Shaping a nanobody against a TNase-like protein from Chloroflexota

The target was a TNase-like domain-containing protein from Chloroflexota, possibly a single domain of it, and the binder was a 118-residue nanobody. All structures and binding effects described here were computed, and none was measured.

Target sequence: MSLFIISALLVSCNDSDLVDLNLKESLDFNQIYFVERVIDGDTIELKNGDIVRYLDIDTPETVHPSKPIECFGYQASEKNKTLVEGEQVGLQVHHTTPRDKYGRVLAYVYVYRSLGDSVLVNAELVQGGFARFNDYGNPGVLSGELEELEQKAQIESVGLWGKCN

Starting design: QVQLVESGGGLVQPGGSLRLSCVDSRSILNVLQMNWYRQAPGKERELVAALYPGDYEKYADSVKGRFTISRDNAKNTVYLQMRDLKPEDTAVYYCNLKLAIPRDGDPWGQGTQVTVSS

Backbone model:
């Protein structure tokens, strides 16, 4: 009776300190996620298949099937790639509306590169003039701060505020 | 005046434990990260533990596995639980809150002394 149980040894080659994203755990907003790809300047896909829409901001459109590419949209998309592509991110989802009507996760996105090297992606995009502040009437906890960053970017004419009319 | 108050330090034998506390009267909900630094005599201040939004934790290699950072938002308090303390952990420990949106520099508290000695 030499039935071999294929087992699978499986497995997986994962970092020892991180949640194994290949098992597709239920969404846990206190965990680290891996970015699979950048979709647009304010939108990414995680390895677990979720789409994250950046909370309280709006970048110029580049990939909408029925809209033209907006001024600074490519620059915003490229900046987003520079910040998050290939990185691990933490999410702070909206406290009452964690997903929009399309099922996208609404979140502030944090990149943690090394001890003490952290970035709030939403703020970096606004501060650099790659994104506008827009809470869509449903503000997150940093909405006021992001609006203030936008005002500074406008005054200093950075990014889209200096290049687009 | 002083908005960060560290406490919980003291003299402890090697292998002992201490829990440091940092209380900030400001809300910690708008904080990008909460940090514990330490500074030994004659050395530069070094970051030893950081707590990020989503409660993600990172540590310096020298303390990994022995120190744990945590928070209690209801008390506006950040903790550093230190276990298996060694003489090289002797230092003044400071907490520091990095805001999600940058402003003027973050003030330092007076710190709390930890001394690990026989």
């Amino acid at each position: 009776m030499s039935l071999f149980i294929i087992s699978a040894l499986l497995v997986s080659c994962n970092d020892s300190d991180l949640v194994d994203l290949n098992l597709k755990e239920s969404l846990d907003f206190n965990q680290i996620y891996f970015v699979e790809r950048v979709i647009d300047g304010d939108t990414i896909e995680l390895k677990n298949g979720d789409i994250v829409r950046y909370l309280d901001i709006d970048t110029p459109e580049t990939v909408h099937p029925s809209k033209p590419i907006e001024c600074f949209g490519y620059q915003a998309s490229e900046k987003n790639k520079t910040l998050v592509e290939g990185e691990q991110v933490g999410l702070q989802v909206h406290h009452t509306t964690p997903r929009d009507k399309y099922g996208r996760v609404l979140a502030y996105v944090y990149v943690y590169r090394s001890l003490g090297d952290s970035v709030l992606v939403n703020a970096e995009l606004v501060q650099g003039g790659f994104a506008r502040f827009n809470d869509y009437g449903n503000p997150g906890v940093l909405s006021g701060e992001l609006e203030e960053l936008e005002q500074k970017a406008q005054i200093e004419s950075v990014g889209l505020w200096g290049k687009c009319n | 005046q002083v908005q960060l108050v560290e406490s919980g330090g003291g003299l402890v034998q090697p292998g002992g434990s201490l829990r440091l506390s940092c209380v900030d009267s400001r809300s910690i909900l708008n904080v990008l990260q909460m940090n514990w630094y330490r500074q030994a005599p004659g050395k530069e201040r070094e970051l030893v533990a950081a707590l990020y939004p989503g409660d993600y934790e990172k540590y310096a290699d020298s303390v990994k596995g022995r120190f744990t950072i945590s928070r209690d938002n209801a008390k506006n308090t950040v903790y550093l639980q230190m276990r298996d303390l060694k003489p090289e952990d002797t230092a003044v420990y400071y907490c520091n809150l990095k805001l999600a949106i940058p402003r003027d520099g973050d003030p330092w508290g007076q710190g709390t002394q930890v001394t690990v000695s026989s």

Residues are numbered sequentially along each chain, without an antibody numbering scheme. At the start, the binder's CDR1 and CDR2 loops lay across target strands bearing Tyr110, Tyr112 and Ser118, while framework Leu47 met target Leu115. In CDR3, Ala100 rested on target Leu142 and Ile101 on the helix carrying Glu145 and Leu149. Each step edited the parent sequence, meaning the best design so far, and was compared with it.

Step 1. The edit p.Tyr56Thr shortened a CDR2 residue that lay against target Ile32 and Tyr112. In this model, it appeared to leave the binder no better or worse at binding, and the parent sequence stayed. Thr56 made no lasting contact, but new packing elsewhere, including binder Leu32 on target Val119, may have compensated.

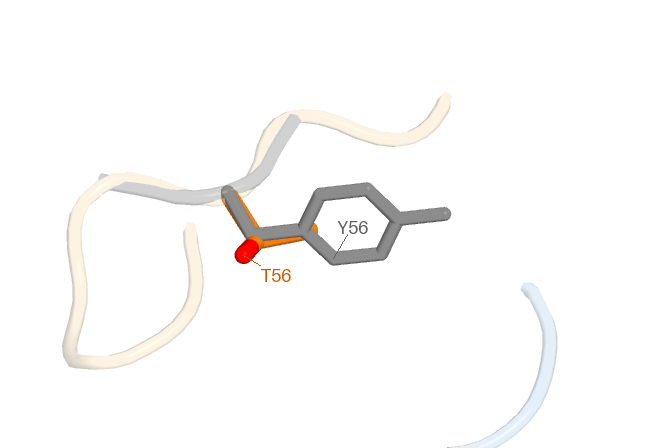
The p.Tyr56Thr site, with no target residue near enough to draw; close-ups show old side chains in gray, new ones in orange and target residues in blue. Each close-up shows one of several predicted models, with close polar atoms joined by dashes; the discussion ignores those that don't recur across predictions.

Step 2. Here p.Tyr52Gly accompanied p.Ala100Val. Binder Tyr52 had packed against target Tyr112 and Ser118 and hydrogen-bonded to the Gly116 backbone, while Ala100 touched target Leu142. The variant, modelled with the target, was seemingly a weaker binder and was dropped. It could not be placed reliably. Removing the side chain at 52 plausibly cost packing, although the valine may also have contributed.

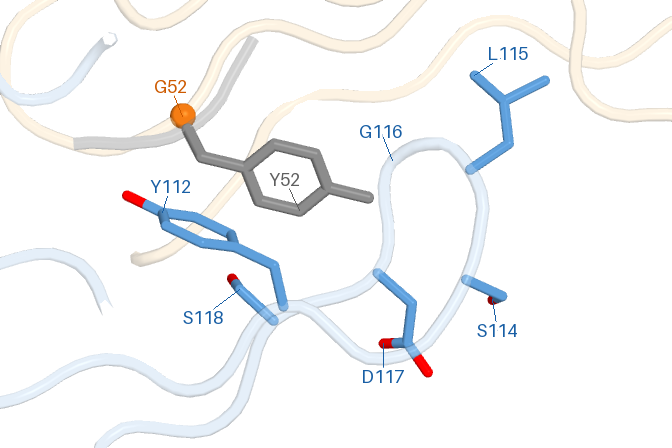
The p.Tyr52Gly site beside target Tyr112, Gly116 and Ser118.

Step 3. This step combined p.Gly54Tyr, p.Asp55Thr and p.Ile101Lys. Binder Gly54 had grazed target Phe29 and Asn30, Asp55 had grazed that same asparagine, and Ile101 had rested on target Glu145 and Leu149. The prediction flagged a possible large affinity loss, and the edits were discarded. No dependable pose emerged. A charge on the partly nonpolar helix face was one possible cause, but it was not tested alone.

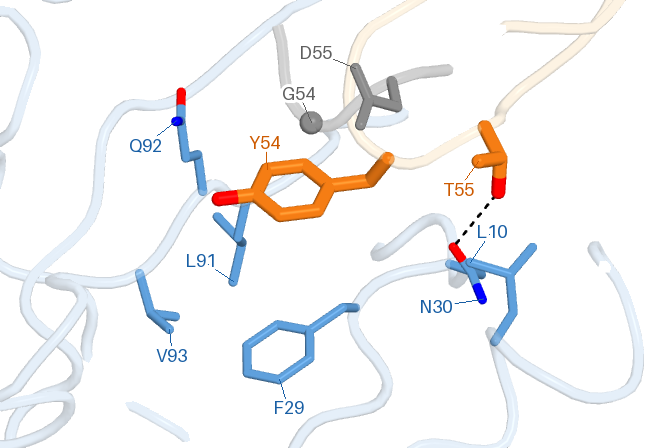
The p.Gly54Tyr and p.Asp55Thr sites near target Phe29, Asn30 and Leu91.

Step 4. The edits p.Leu32Phe, p.Tyr52His and p.Gly54Tyr altered the leucine on target Tyr110, the tyrosine on target Tyr112 and Ser118, and the glycine near target Phe29. It seemed that they left predicted affinity far lower, so the parent sequence stood. The pose was again uncertain. The added rings may have crowded the strands, though no single edit could be blamed.

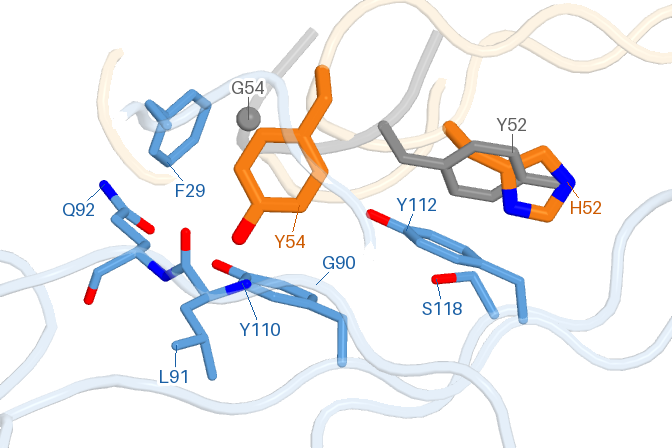
The p.Gly54Tyr and p.Tyr52His sites among target Phe29, Tyr110 and Tyr112.

Step 5. The single edit p.Gly54Asn added a small polar side chain where glycine had skimmed target Phe29 and Asn30. The computed consequence was roughly preserved binding, and the edit was not kept. Asn54 hydrogen-bonded to target Tyr112, but binder Tyr52 lost its hold on target Gly116 and Ser118, suggesting an even exchange.

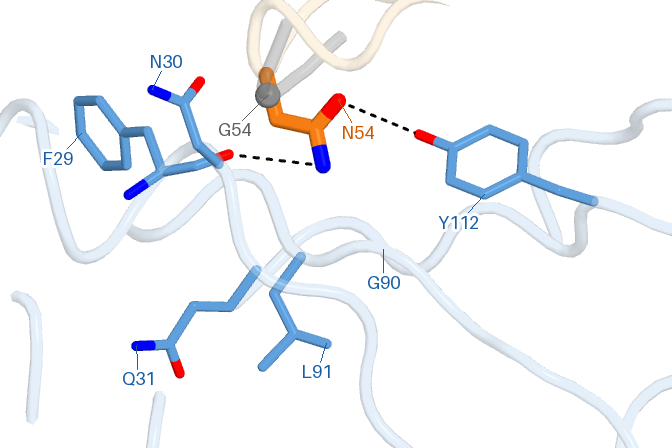
The p.Gly54Asn site with target Phe29, Asn30 and Tyr112.

Step 6. The edit p.Asp55Tyr replaced an acid that only brushed target Asn30. In this model, binding appeared about the same, and the parent sequence was retained. Tyr55 found no stable partner, so this position probably lay outside the working interface.

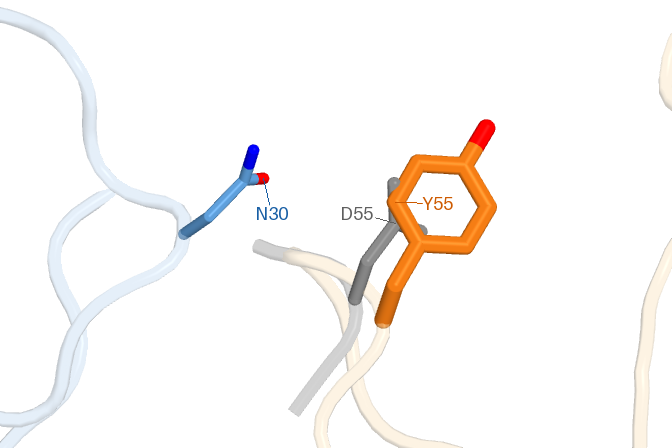
The p.Asp55Tyr site next to target Asn30.

Step 7. Here p.Gly54Leu, p.Lys58Met and p.Arg103Asn came together. Gly54 had been just in reach of target Phe29 and Asn30, Lys58 of target Ser114 and Leu115, and Arg103 had no consistent contact. The modelled variant was seemingly a stronger binder and became the parent sequence. In a shifted pose, Leu54 packed against target Phe29, Gly90 and Leu91, and Met58 against target Tyr112, Ser114 and Leu115; Asn103 remained free. Burying more nonpolar surface was a likely benefit, although the credit could not be divided.

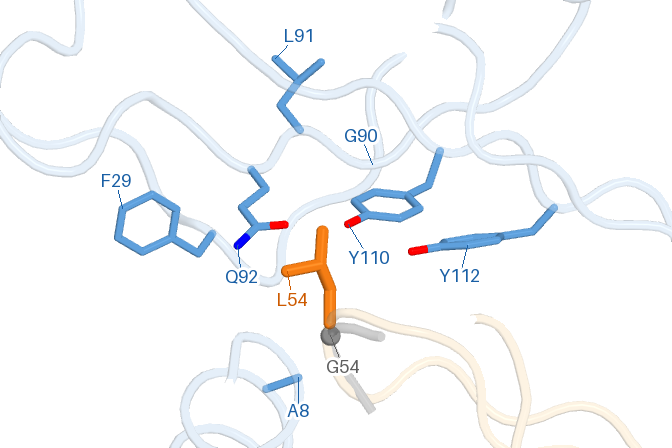
The p.Gly54Leu site with target Phe29, Gly90 and Leu91.

Step 8. The edits p.Gln33Glu and p.Ile101Val changed the glutamine hydrogen-bonded to target Ser118 and the isoleucine on target Glu145 and Leu149. The prediction flagged a possible affinity gain, and both were carried forward. Glu33 kept the bond, and Val101 also reached target Leu146. A carboxylate may accept the serine's hydrogen bond more strongly, or valine may sit more snugly against the helix; the pairing left this unresolved.

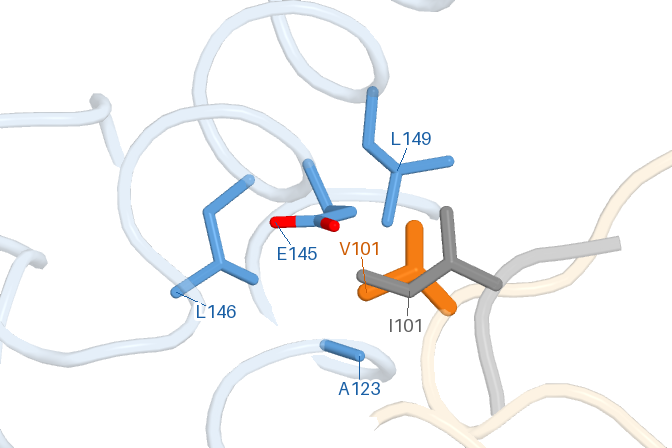
The p.Ile101Val site against target Ala123, Glu145, Leu146 and Leu149.

Step 9. This step joined p.Pro53Val, p.Val101Ile and p.Pro102Arg. Pro53 had packed on target Tyr110, with a backbone hydrogen bond to Tyr112. Val101 had sat on the helix, and Pro102 had grazed target Ala123, Gln127 and Leu149. It seemed that the edits left predicted affinity lower, and they were rejected. Ile101 additionally touched target Leu120 and Leu142, but Val53 lost the backbone bond and Arg102 had no steady partner. Replacing the prolines may have loosened both loops.

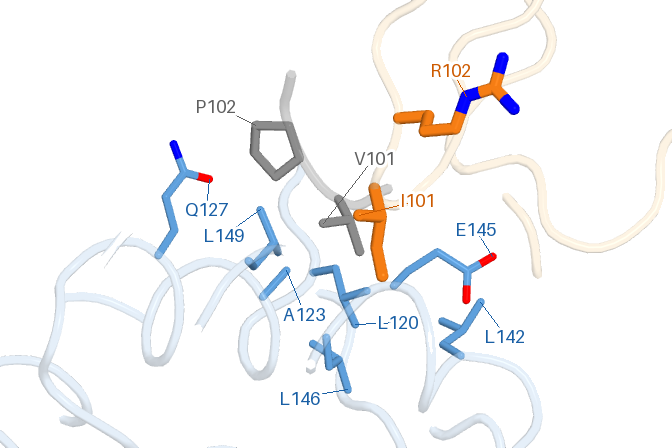
The p.Val101Ile and p.Pro102Arg sites near target Leu120, Leu142 and Leu149.

Step 10. The edits p.Leu54Lys and p.Tyr59Pro replaced the leucine on target Gly90 and Leu91 and a tyrosine at the fringe of target Leu115. The computed consequence was essentially unchanged binding, so the parent sequence remained. Pro59 stayed marginal, while the pose moved: Lys54 met target Asp28, and binder Pro53 left target Tyr110 for Leu27. This edge apparently allowed alternative arrangements.

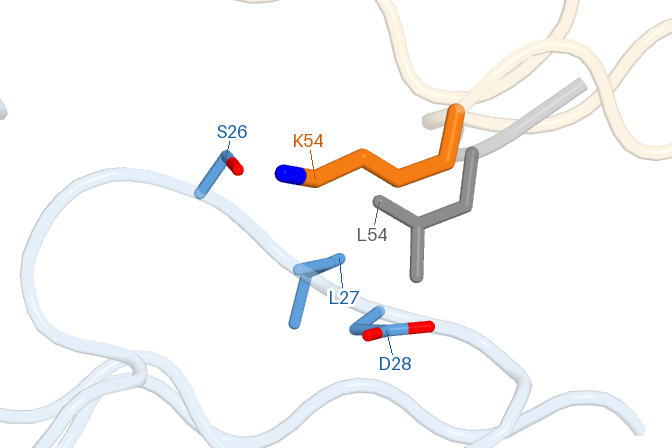
The p.Leu54Lys site beside target Ser26, Leu27 and Asp28.

Step 11. Here p.Tyr52Arg, p.Tyr56Met and p.Val101Phe were combined. Both tyrosines had leaned on target Tyr112, with Tyr52 also touching Ser118 and bonding to the Ser114 and Gly116 backbones; Val101 had lain on the helix. In this model, the binder appeared much worse at binding, and the edits were abandoned. Arg52 hydrogen-bonded to target Arg113, Ser114 and Ser118, Met56 met target Ile32, and Phe101 spread across the nonpolar patch. However, binder Met58 lost target Tyr112 and Ser114, hinting that the larger side chains displaced useful packing.

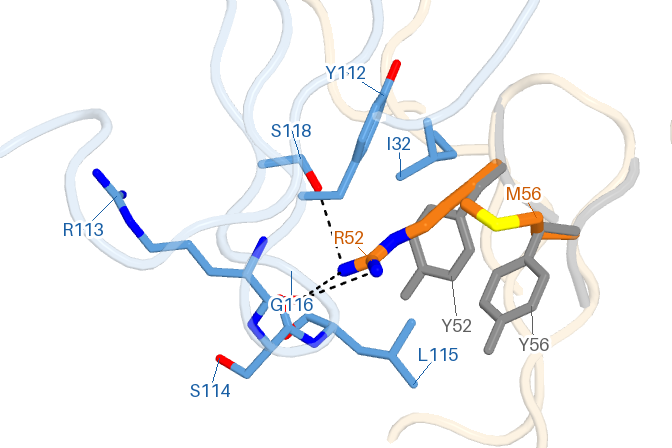
The p.Tyr52Arg and p.Tyr56Met sites with target Ile32, Tyr112, Arg113 and Ser118.

Step 12. The lone edit p.Tyr52Leu removed the ring that touched target Tyr112 and Ser118, along with the hydroxyl available to the Ser114 and Gly116 backbones. The modelled variant was seemingly a stronger binder and was adopted as the parent sequence. Leu52 packed only on target Tyr112, and binder Val101 gained target Ala123. The hydrogen bonds were evidently dispensable, and a medium-sized aliphatic side chain may have let the binder settle better.

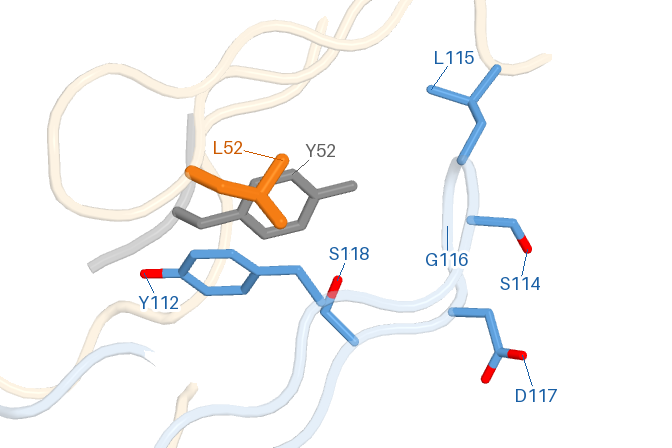
The p.Tyr52Leu site near target Tyr112, Ser114 and Gly116.

Step 13. The edits p.Pro53Ile and p.Asn103Glu changed the proline on target Tyr110 and Tyr112 and an asparagine glancing off target Lys152. The prediction flagged a possible large affinity loss, and neither was kept. Ile53 retained only Tyr110, losing the backbone bond to Tyr112, and Glu103 formed no steady salt bridge. Proline's shape may have mattered, but the glutamate could have shared the blame.

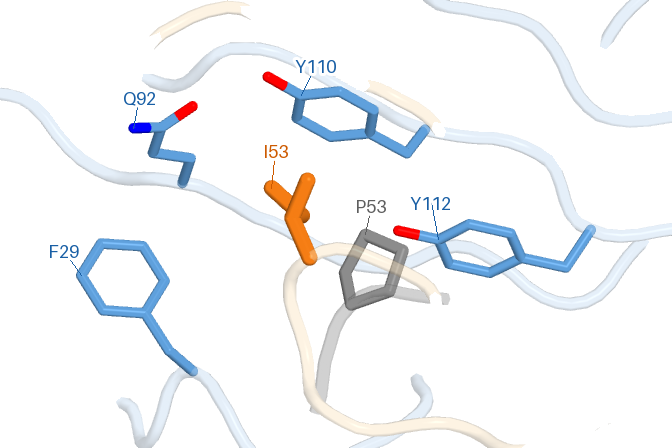
The p.Pro53Ile site with target Tyr110 and Tyr112.

Step 14. This step combined p.Leu32Tyr, p.Pro53Ile and p.Leu54Asp. Leu32 had covered target Tyr110, Ser118 and Val119, Pro53 had held target Tyr110 and Tyr112, and Leu54 now lay on target Phe29, Asn30 and Gln31. It seemed that predicted affinity fell, and the parent sequence stood. Tyr32 lost steady contact, Ile53 moved toward target Gln92 and Leu142, and Asp54 hydrogen-bonded to target Tyr112. The new contacts apparently did not repay the lost packing.

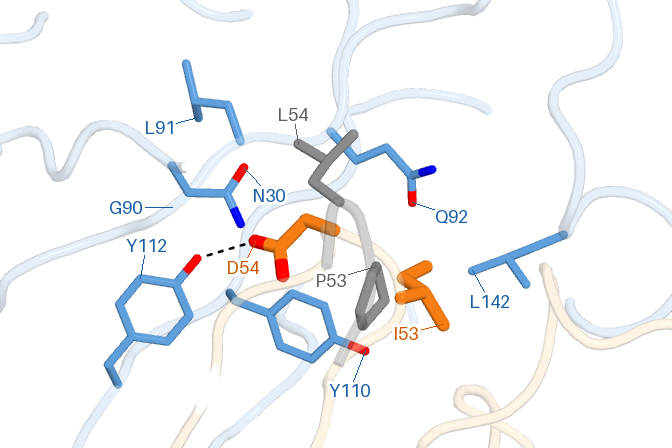
The p.Leu54Asp and p.Pro53Ile sites among target Gln92, Tyr110, Tyr112 and Leu142.

Step 15. The edit p.Asn103Val replaced the asparagine that lightly touched target Lys152. The computed consequence was greatly weakened binding, and it was discarded. Val103 packed on target Glu148 and Leu149, with a backbone hydrogen bond to Lys152, while binder Pro53 lost its packing on target Tyr112. These contacts did not readily explain so large a drop.

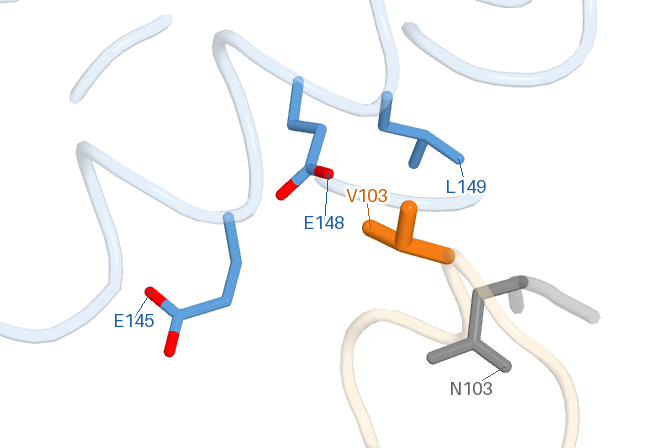
The p.Asn103Val site beside target Glu145, Glu148 and Leu149.

Step 16. The edit p.Lys98Gln neutralized a CDR3 lysine hydrogen-bonded to the backbone of target Ser118. In this model, it appeared to leave the binder far worse at binding, and the lysine was retained. Gln98 had no lasting contact, and binder Val101 lost target Ala123. Lysine's reach and charged amino group probably anchored the loop to a backbone carbonyl.

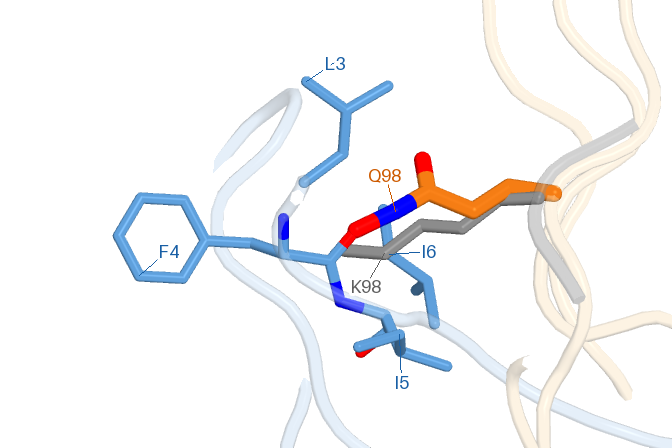
The p.Lys98Gln site with target Leu3, Phe4, Ile5 and Ile6.

Step 17. Here p.Asn30Tyr, p.Leu52Pro and p.Pro102Thr altered binder residues resting, respectively, on target Leu142 and Glu145, on Tyr112, and on Leu149. The modelled variant was seemingly a much weaker binder and was set aside. Tyr30 kept only Leu142, Pro52 still met Tyr112, and Thr102 lost contact. Binder Pro53, Ala100 and Val101 also shed packing, suggesting that moving prolines disturbed the loops, though no edit was isolated.

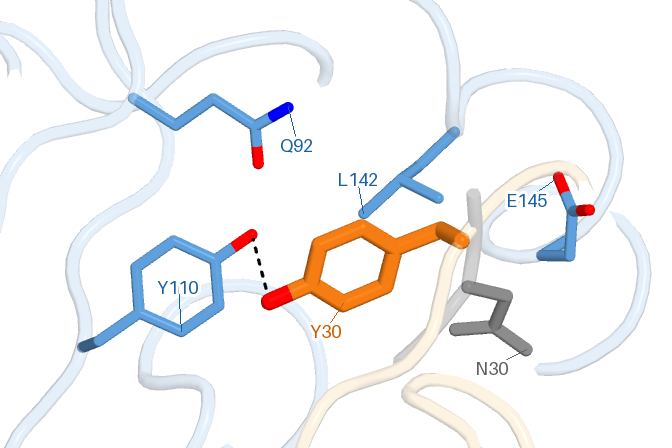
The p.Asn30Tyr site near target Tyr110, Leu142 and Glu145.

Step 18. The edit p.Val101Asn put an amide in place of the valine nestled among target Ala123, Leu142, Glu145, Leu146 and Leu149. The prediction flagged a possible large affinity loss, and the parent sequence remained. Asn101 hydrogen-bonded to target Glu148 but kept only Leu149 of the old patch, and binder Leu32 and Ala100 lost packing too. A polar group probably could not replace the buried hydrocarbon.

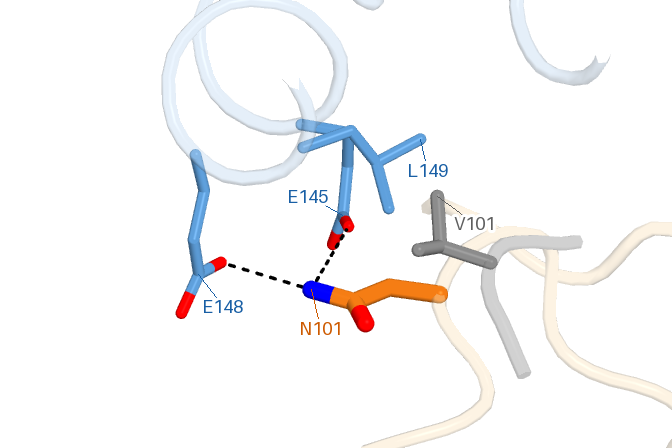
The p.Val101Asn site with target Glu145, Glu148 and Leu149.

The best design was the one from step 12, carrying p.Gln33Glu, p.Tyr52Leu, p.Gly54Leu, p.Lys58Met, p.Ile101Val and p.Arg103Asn. It was predicted to bind far better than the starting design, with moderate confidence in its interface.

Final design: QVQLVESGGGLVQPGGSLRLSCVDSRSILNVLEMNWYRQAPGKERELVAALLPLDYEMYADSVKGRFTISRDNAKNTVYLQMRDLKPEDTAVYYCNLKLAVPNDGDPWGQGTQVTVSS

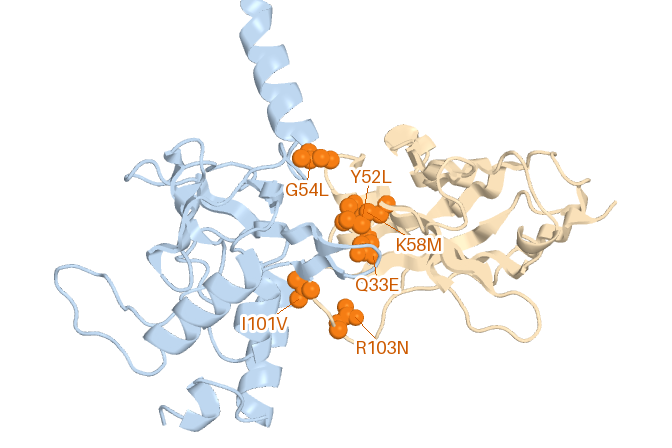
The final complex, with the target in pale blue, the binder in pale orange and side chains that differ from the start as orange spheres.

Overall, the predictions favored compact nonpolar packing in two regions. At the target's helical patch around Ala123, Leu146 and Leu149, they favored a small hydrophobic residue at binder position 101, flanked by Ala100 and Pro102. Around target Tyr110 and Tyr112, they favored binder Leu32, Leu52, Pro53 and Met58, with Leu54 at a more tolerant edge. Between these regions, binder Glu33 and Lys98 bonded to target Ser118. Support was clearest for Leu52, Lys98, Val101 and Asn103, each compared with an alternative by a single edit, while positions 55 and 56 seemed permissive.

The predictions argued against a polar residue at binder position 101, glutamine at 98 and valine at 103. Less certainly, because those edits came in groups, they disfavored aromatic rings at 32, tyrosine at 54 and replacement of Pro53 or Pro102. Extra contacts or hydrogen bonds were not in themselves a sign of stronger predicted binding.